Interviewer: A tyrosine sits in a loop at the site this nanobody covers, on an SH3 domain-containing protein from Mannheimia. Both chains here are numbered sequentially, without antibody numbering.

Target: MKLKITVDHKGEGAFPLFKQGSKIHLGKECDRYPNWFSCEIAGYTTYVPRHFVAQGKLLCDYNPTELAVKKDEIVNLIELCYGWAIVERDKDVGWLPCDILISNI

Starting nanobody: QVQLQESGGGLVQAGGSLRLSCAASGSSISDGSVTWYRQAPGKQREWVATMFLSGRTAYASSVEGRFTLSRDNAKNTVYLQMNSLKPEDTAVYYCNLETLDDTYWGQGTQVTVSS

This is the structural model for those sequences.
């Protein structure tokens, strides 16, 4: 599915790929984005969706880095996750909030 | 408008099985992520399982190995097969569909597991 960016978004974070099985410590659930939790992993502080974690471990490979995009760019939708999307632009993959994305007809 | 209809709940003895259905109308279930939640009386709503847009699945540790998600695109339905049911699985089960534009909830279906 192709999506269009409705407003510029500065990417946040520069995180490595965290591997499945990595130890992760959950903090508080985010008020604005339910089912997203603050976390500590491999010396980084970031956020993780609830269903990526069980028993203090990552259930899948995870990179929380947000994609930097400009208004009217086109991206491909990969996954939807509690108000956020994994998108692909050319070779770049990253997270964007759904509220800046619309269907591209 | 998008609507979700859960079905398949009921009363079952411990060790038994049930299959829950979440049928969508007004949108394709392949346009979003489908999540099952459950809520027992006096408890917070608990995540059970998610079928992602890609068709990948994830399960809460309390149900992994016992519950299985599947999807029938022709019927626009996601199923939750629940095997080896335990009394602690007793709850109202809710289907949730998250699309790009909005999030939709079903009305819930009661699952009661007797010992």
């Amino acid at each position: 599915m192709k999506l269009k960016i409705t407003v510029d978004h500065k990417g946040e974070g520069a995180f490595p790929l965290f591997k499945q099985g990595s130890k992760i410590h959950l903090g508080k659930e985010c008020d604005r984005y339910p089912n997203w939790f603050s976390c500590e992993i491999a010396g980084y502080t970031t956020y993780v969706p609830r269903h990526f974690v069980a028993q203090g471990k990552l259930l899948c490979d995870y990179n929380p880095t947000e994609l930097a995009v400009k208004k009217d760019e086109i991206v491909n939708l990969i996954e939807l996750c509690y108000g956020w999307a994994i998108v692909e632009r050319d070779k770049d993959v990253g997270w964007l909030p759904c509220d800046i994305l619309i269907s591209n007809i | 408008q998008v609507q979700l209809q859960e079905s398949g709940g009921g009363l079952v003895q411990a060790g038994g099985s049930l299959r829950l259905s979440c049928a969508a109308s007004g949108s394709s279930i392949s346009d979003g992520s489908v999540t099952w939640y459950r809520q027992a009386p006096g408890k917070q709503r608990e995540w059970v399982a998610t079928m992602f847009l890609s068709g990948r699945t994830a399960y809460a540790s309390s149900v992994e190995g016992r519950f299985t998600l599947s999807r029938d695109n022709a019927k626009n339905t996601v199923y939750l097969q629940m095997n080896s049911l335990k009394p602690e699985d007793t709850a109202v089960y809710y289907c949730n569909l998250e699309t790009l534009d909005d999030t939709y909830w079903g009305q819930g279906t009661q699952v009661t597991v007797s010992s």

How do we know what touches that tyrosine, the target's Tyr82?

Designer: Every structure and outcome here is a computational prediction, judged at the interface rather than measured. Substitutions always belong to the binder, and the residues they contact to the target. Each round is compared with the reference, the best design so far.

Interviewer: What happens with p.Phe52Leu/p.Leu100Ile? In CDR2, Phe52 lies against the target's His51, Phe52, Glu79 and Cys81; in CDR3, Leu100 meets Leu3, Cys98, Leu101 and Ile102.

Designer: The pair is computed to be favorable and becomes the reference. Leu52 keeps His51 and Glu79, and Ile100 loses only Ile102. The binder's Thr50 gains a hydrogen bond to Tyr82, while its Arg56 trades a salt bridge with Glu79 for contact with Cys60. The nanobody may seat better, but neither substitution can be credited alone.

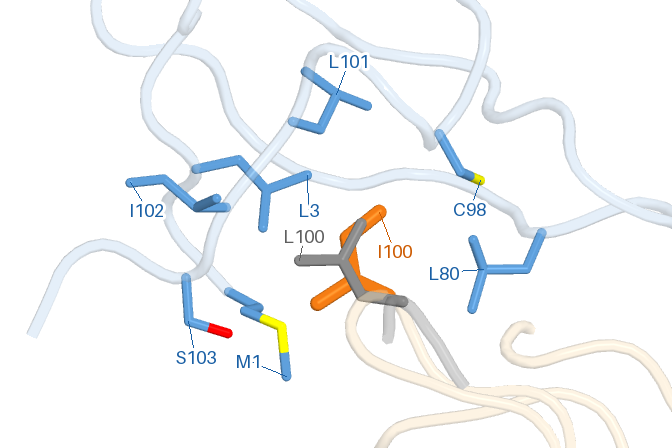
Close-up of p.Leu100Ile, old side chain gray and new orange, with target residues including Leu3, Cys98 and Leu101 in blue. Throughout, dashed lines are the polar contacts of just the one model drawn; the description keeps to bonds found in a majority of the models.

Interviewer: And p.Ser54Asp/p.Asp101Glu? Ser54 in CDR2 hydrogen-bonds to Glu79, and Asp101 in CDR3 grazes Ser103.

Designer: That is computed to be strongly unfavorable. Glu101 bonds to Ser103, but Asp54 loses the side-chain bond and puts a negative charge beside Glu79, probably repelling it.

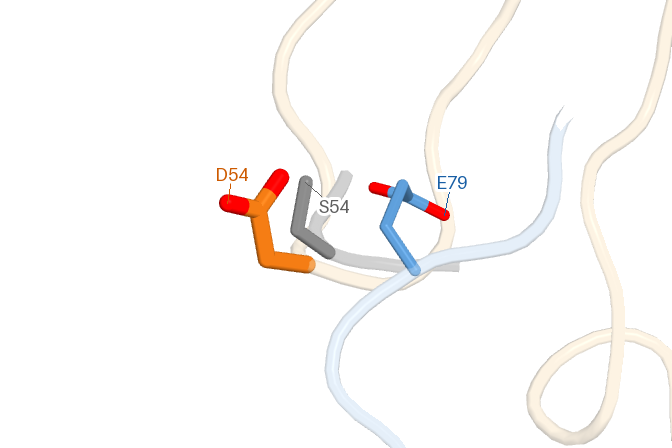
The p.Ser54Asp substitution beside target Glu79.

Interviewer: What about p.Leu53Lys/p.Glu98Leu? Leu53 in CDR2 rests on Leu77, its backbone bonding to Glu79. Glu98 in CDR3 lies against Tyr82 and bonds to the backbone of Tyr82 and Gly83.

Designer: Together they are computed to be very unfavorable, and no reliable pose emerges. Leucine cannot make those side-chain hydrogen bonds, and lysine may suit Leu77 poorly.

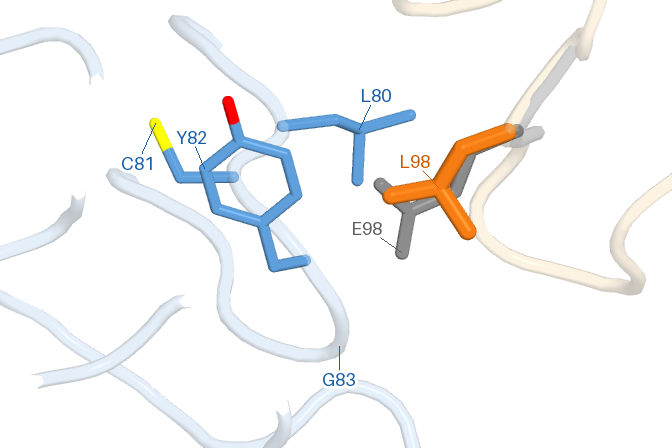
The p.Glu98Leu variant laid onto the reference pose, near target Tyr82 and Gly83.

Interviewer: How does p.Leu52Asn/p.Leu53Val fare? Those leucines cover His51, Glu79 and Leu77.

Designer: It is computed to be unfavorable. Asn52 leaves His51, while Val53 touches Leu77 and Leu80. The Arg56 salt bridge returns, but binder positions 33, 50, 53 and 54 each lose a hydrogen bond, suggesting that the shorter or more polar replacements shift the loop.

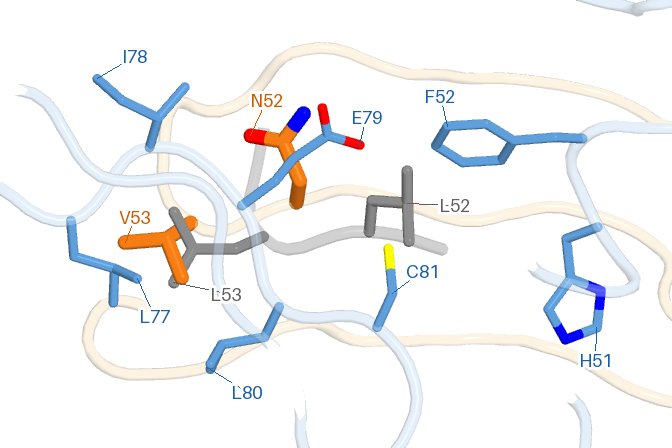
Close-up of p.Leu52Asn/p.Leu53Val with target His51, Leu77, Glu79 and Leu80.

Interviewer: Take p.Ile100Leu/p.Asp101Asn. Ile100 sits on Leu3, Cys98 and Leu101, while Asp101 skims Ser103.

Designer: The result is computed to be unfavorable. Leu100 regains Ile102, Asn101 brushes Cys98 and Leu101, and the binder's Thr50 loses its bond to Tyr82. Isoleucine may fit better, though the lost charge could matter too.

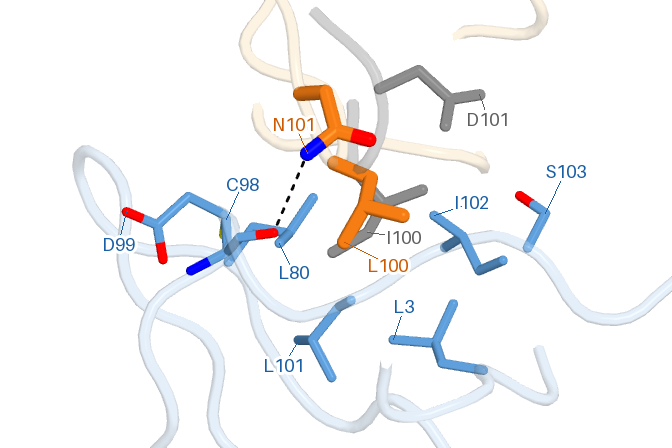
The p.Ile100Leu/p.Asp101Asn pair near target Leu3, Cys98, Leu101 and Ile102.

Interviewer: And p.Leu53Lys/p.Ser54Arg/p.Arg56Glu? These CDR2 residues contact Leu77, Glu79, and the target's Phe52 and Cys60, respectively.

Designer: This trio is computed to be highly unfavorable, with no dependable placement. Positive charges near Glu79 look complementary, but long side chains may disrupt its close hydrogen bonding.

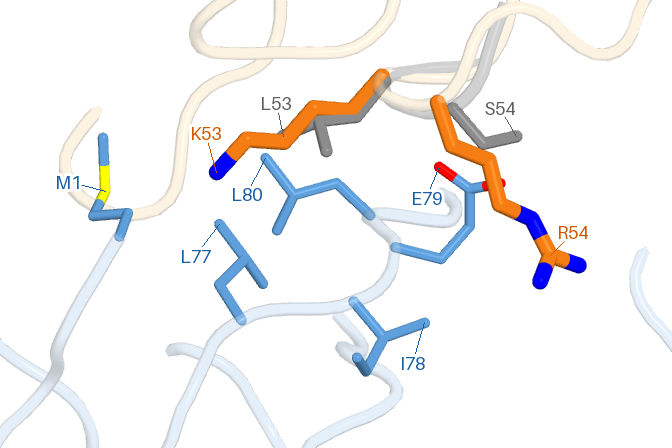
The p.Leu53Lys/p.Ser54Arg changes laid onto the reference pose, beside target Leu77 and Glu79.

Interviewer: What of p.Leu53Met/p.Glu98Met, replacing the partners of Leu77 and the Tyr82 loop?

Designer: They are computed to be unfavorable. Met53 reaches Leu77, Glu79 and Leu80. Met98 still lies on Tyr82 but loses both bonds to the target backbone, plausibly the greater cost.

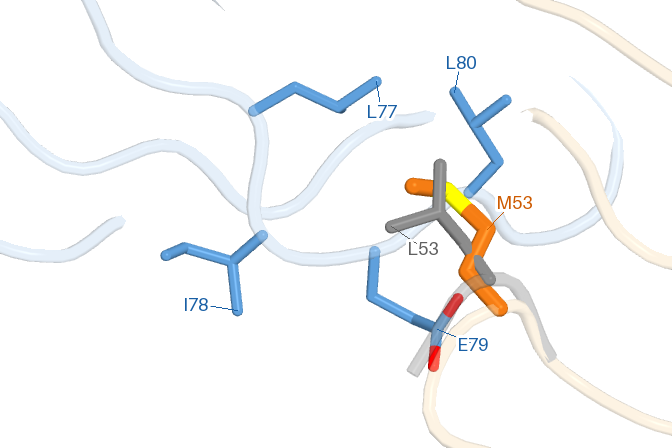
Close-up of p.Leu53Met with target Leu77, Glu79 and Leu80.

Interviewer: Suppose p.Glu98Lys comes alone, where glutamate bonds to Tyr82 and Gly83?

Designer: The charge reversal is computed to be severely unfavorable, leaving the pose uncertain. Glutamate probably accepts hydrogen bonds from backbone NH groups, which lysine's side chain cannot do.

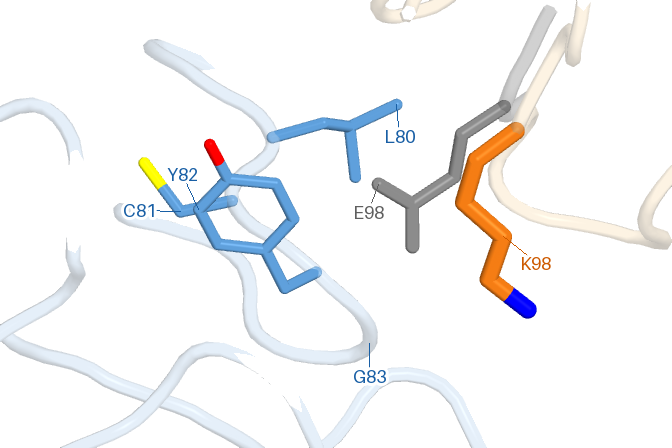
The p.Glu98Lys substitution by target Tyr82 and Gly83.

Interviewer: And p.Leu52Tyr/p.Glu98Leu? Leu52 touches His51 and Glu79, and Glu98 holds the Tyr82 loop.

Designer: Here the change is computed to be strongly unfavorable, without a trustworthy pose. Losing glutamate could be enough, so tyrosine's own effect is unclear.

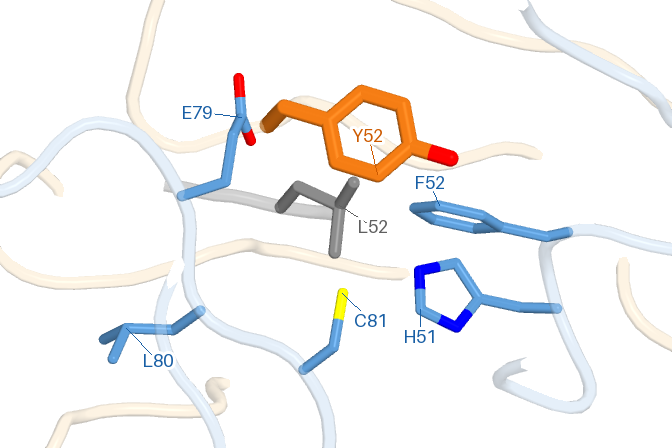
Close-up of p.Leu52Tyr with target His51, Glu79 and Cys81.

Interviewer: How about p.Ile100Met, on the patch of Leu3, Cys98 and Leu101?

Designer: Methionine is computed to be unfavorable. It keeps those contacts and adds Leu77 and Leu80, so wider reach is not enough. A compact, less flexible side chain may fit better.

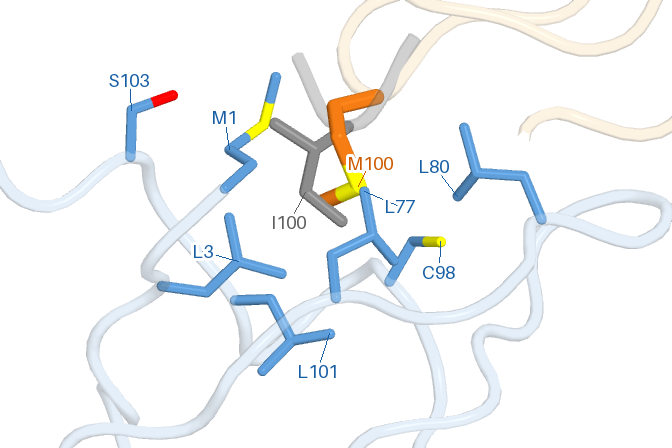
The p.Ile100Met substitution among target Leu3, Leu77, Leu80, Cys98 and Leu101.

Interviewer: What follows from p.Thr35Leu/p.Ser54Arg/p.Ile100Phe? Thr35 in CDR1 grazes Tyr82, Ser54 bonds to Glu79, and Ile100 occupies that hydrophobic patch.

Designer: The combination is computed to be very unfavorable, and its position cannot be modelled reliably. All three side chains grow, so crowding is plausible.

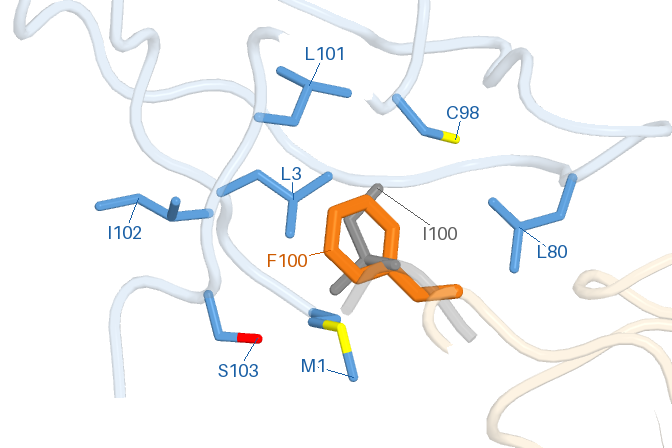
Close-up of p.Ile100Phe with target Leu3, Cys98 and Leu101.

Interviewer: And p.Asp101Thr, where aspartate only brushes Ser103?

Designer: It is computed to be unfavorable. Thr101 has no lasting target contact, though losing so faint a touch hardly explains the result.

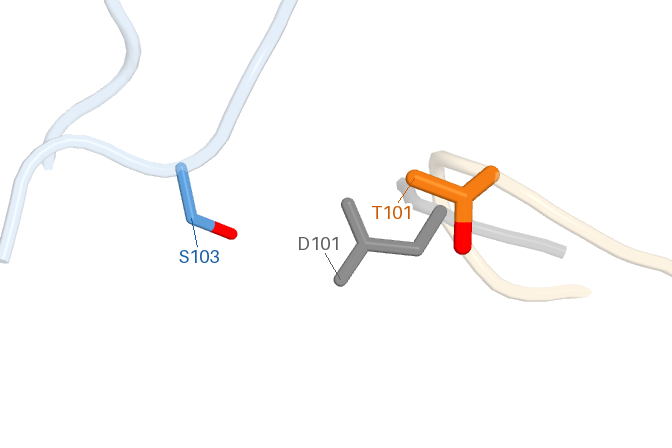
The p.Asp101Thr substitution near target Ser103.

Interviewer: Consider p.Ser33Glu/p.Leu52Ala/p.Glu98Arg. Ser33 in CDR1 bonds to the Leu80 backbone, Leu52 covers His51 and Glu79, and Glu98 grips the Tyr82 loop.

Designer: That set is computed to be unfavorable. Ala52 hardly reaches Glu79, and Arg98 lies on Tyr82 without the hydrogen bonds. Glu33 rests on Leu80 and bonds to the Tyr82 backbone, perhaps partly replacing the lost glutamate.

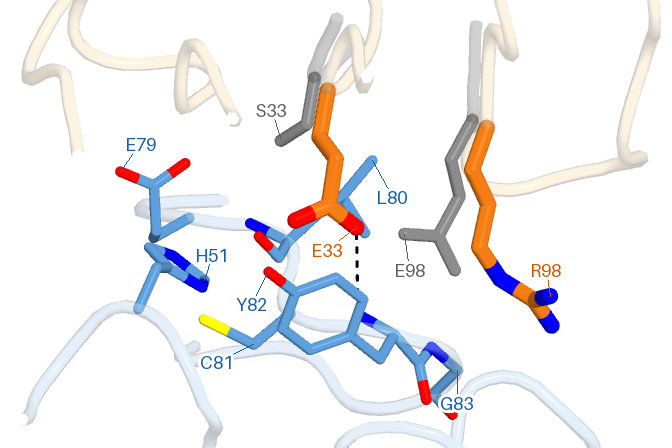
Close-up of p.Ser33Glu/p.Glu98Arg with target Leu80, Tyr82 and Gly83.

Interviewer: What does p.Asp31Lys do? This CDR1 aspartate touches Met1.

Designer: It is computed to be about neutral, so the reference stays. Lysine also touches Met1, suggesting that charge matters little here.

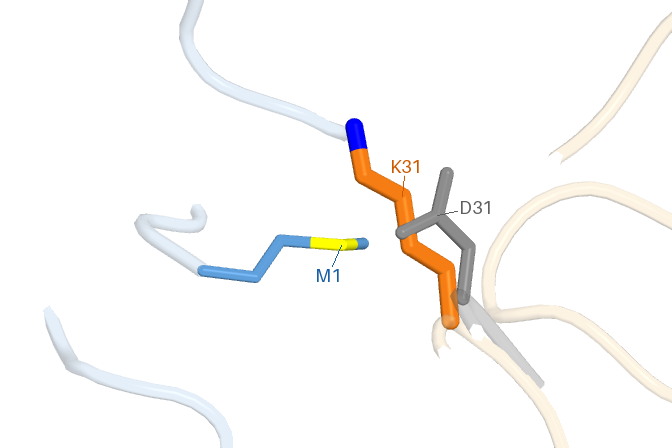
The p.Asp31Lys substitution beside target Met1.

Interviewer: And p.Asp31Ile/p.Ser33Thr/p.Thr99Leu? Asp31 meets Met1, Ser33 bonds to the Leu80 backbone, and Thr99 in CDR3 skims Leu80.

Designer: These are computed to be favorable, and all three enter the reference. Thr33 keeps the bond, Ile31 brushes Met1 and Leu80, and Leu99 grazes Leu80. More nonpolar surface around Leu80 may help, but the contacts change too little to say.

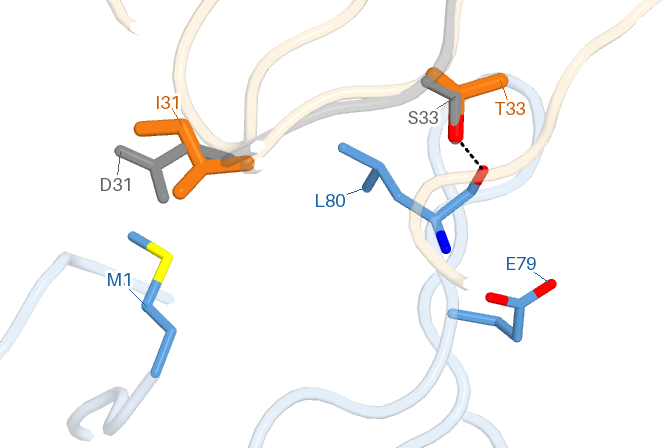
Close-up of p.Asp31Ile/p.Ser33Thr with target Met1 and Leu80.

Interviewer: What about p.Thr50Ser/p.Leu53Arg/p.Ser54Gly? Thr50 in CDR2 touches His51 and bonds to Tyr82, Leu53 rests on Leu77, and Ser54 bonds to Glu79.

Designer: The outcome is computed to be strongly unfavorable. Arg53 adds bonds to the Leu77 and Ile78 backbone, but Ser50 loses His51 and Gly54 keeps only its backbone bond to Glu79. Those losses may outweigh the gains.

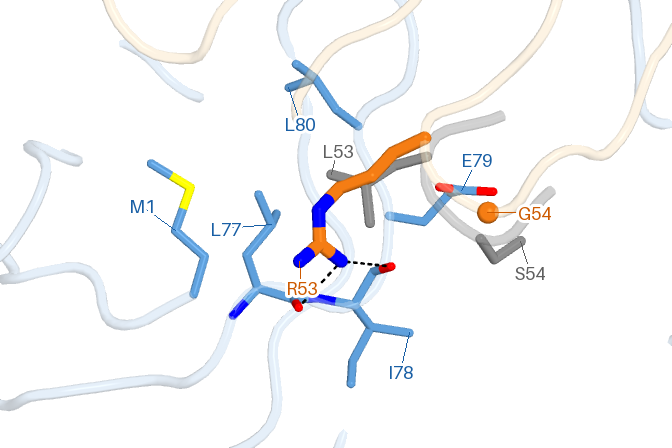
The p.Leu53Arg/p.Ser54Gly changes near target Leu77, Ile78 and Glu79.

Interviewer: And p.Thr33Val, where threonine bonds to the Leu80 backbone?

Designer: Valine is computed to be unfavorable. It touches Leu80 without bonding, and the binder's Tyr37, Thr50 and Ser54 each lose a hydrogen bond too. With shape nearly unchanged, the hydroxyl likely helps position the nanobody.

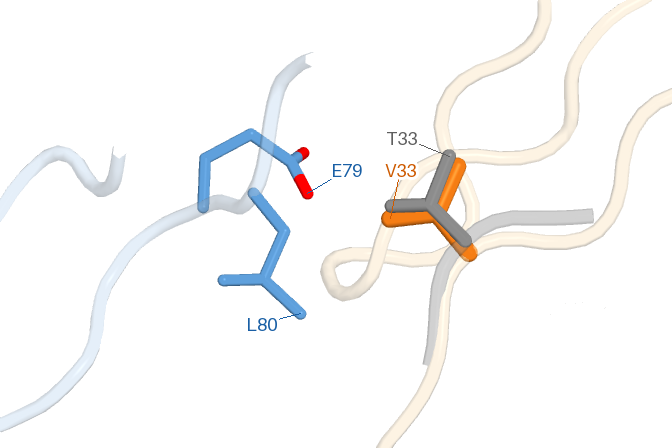
Close-up of p.Thr33Val with target Glu79 and Leu80.

Interviewer: How does p.Thr50Ile fare, given threonine's contact with His51 and bond to Tyr82?

Designer: It is computed to be strongly favorable and becomes the reference. Ile50 lies against both rings, and the binder's framework Trp47 now bonds to Tyr82. Glu98 gains contact with Cys81, while Arg56 leaves Cys60. Nonpolar bulk probably fills this space better while tyrosine retains a polar partner.

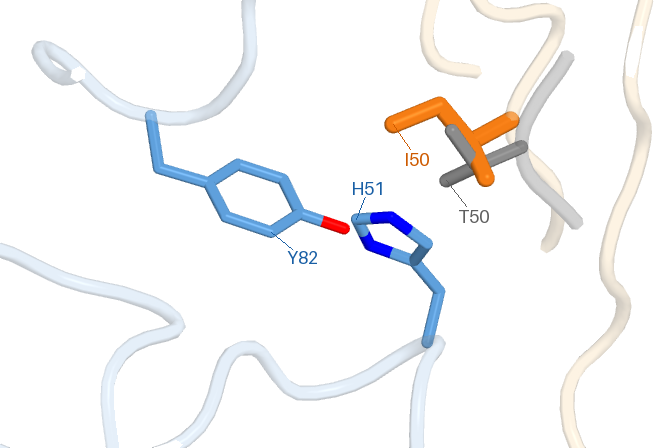
The p.Thr50Ile substitution with target His51 and Tyr82.

Interviewer: Which design is best overall?

Designer: The one carrying p.Asp31Ile/p.Ser33Thr/p.Thr50Ile/p.Phe52Leu/p.Thr99Leu/p.Leu100Ile, computed to be far more favorable than the start, with a confidently predicted interface.

Its sequence: QVQLQESGGGLVQAGGSLRLSCAASGSSISIGTVTWYRQAPGKQREWVAIMLLSGRTAYASSVEGRFTLSRDNAKNTVYLQMNSLKPEDTAVYYCNLELIDDTYWGQGTQVTVSS

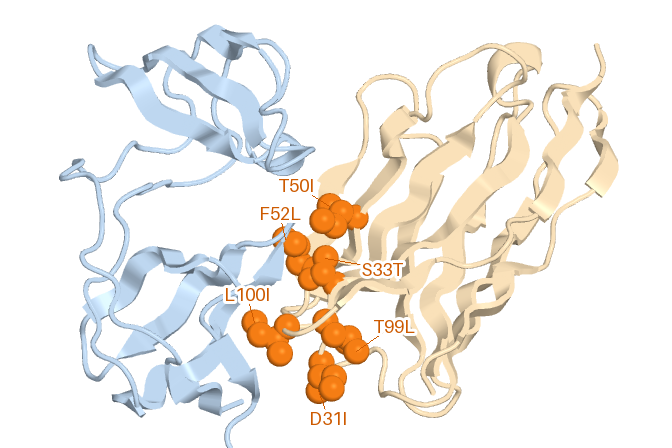
The whole final complex, target pale blue and binder pale orange, with side chains that differ from the start as orange spheres.

Interviewer: So what does this target want from a binder?

Designer: The predictions favor hydrogen bonds to its exposed backbone: glutamate at binder position 98 for Tyr82 and Gly83, and a small hydroxyl at 33 for Leu80. They favor isoleucine at 50 against His51 and Tyr82, and at 100 against Leu3, Cys98 and Leu101. Leucines at 52 and 53 and serine at 54 suit the stretch from Leu77 to Glu79, although those positions change only in combinations. The framework's Tyr37 and Trp47 add bonds to the target's Asn35 and Tyr82.

The predictions argue against replacing the binder's Glu98 or Asp101, removing the hydroxyl at 33, putting negative charge beside Glu79, or placing long charged side chains at 53 and 54. Extra contacts alone do not assure better predicted binding.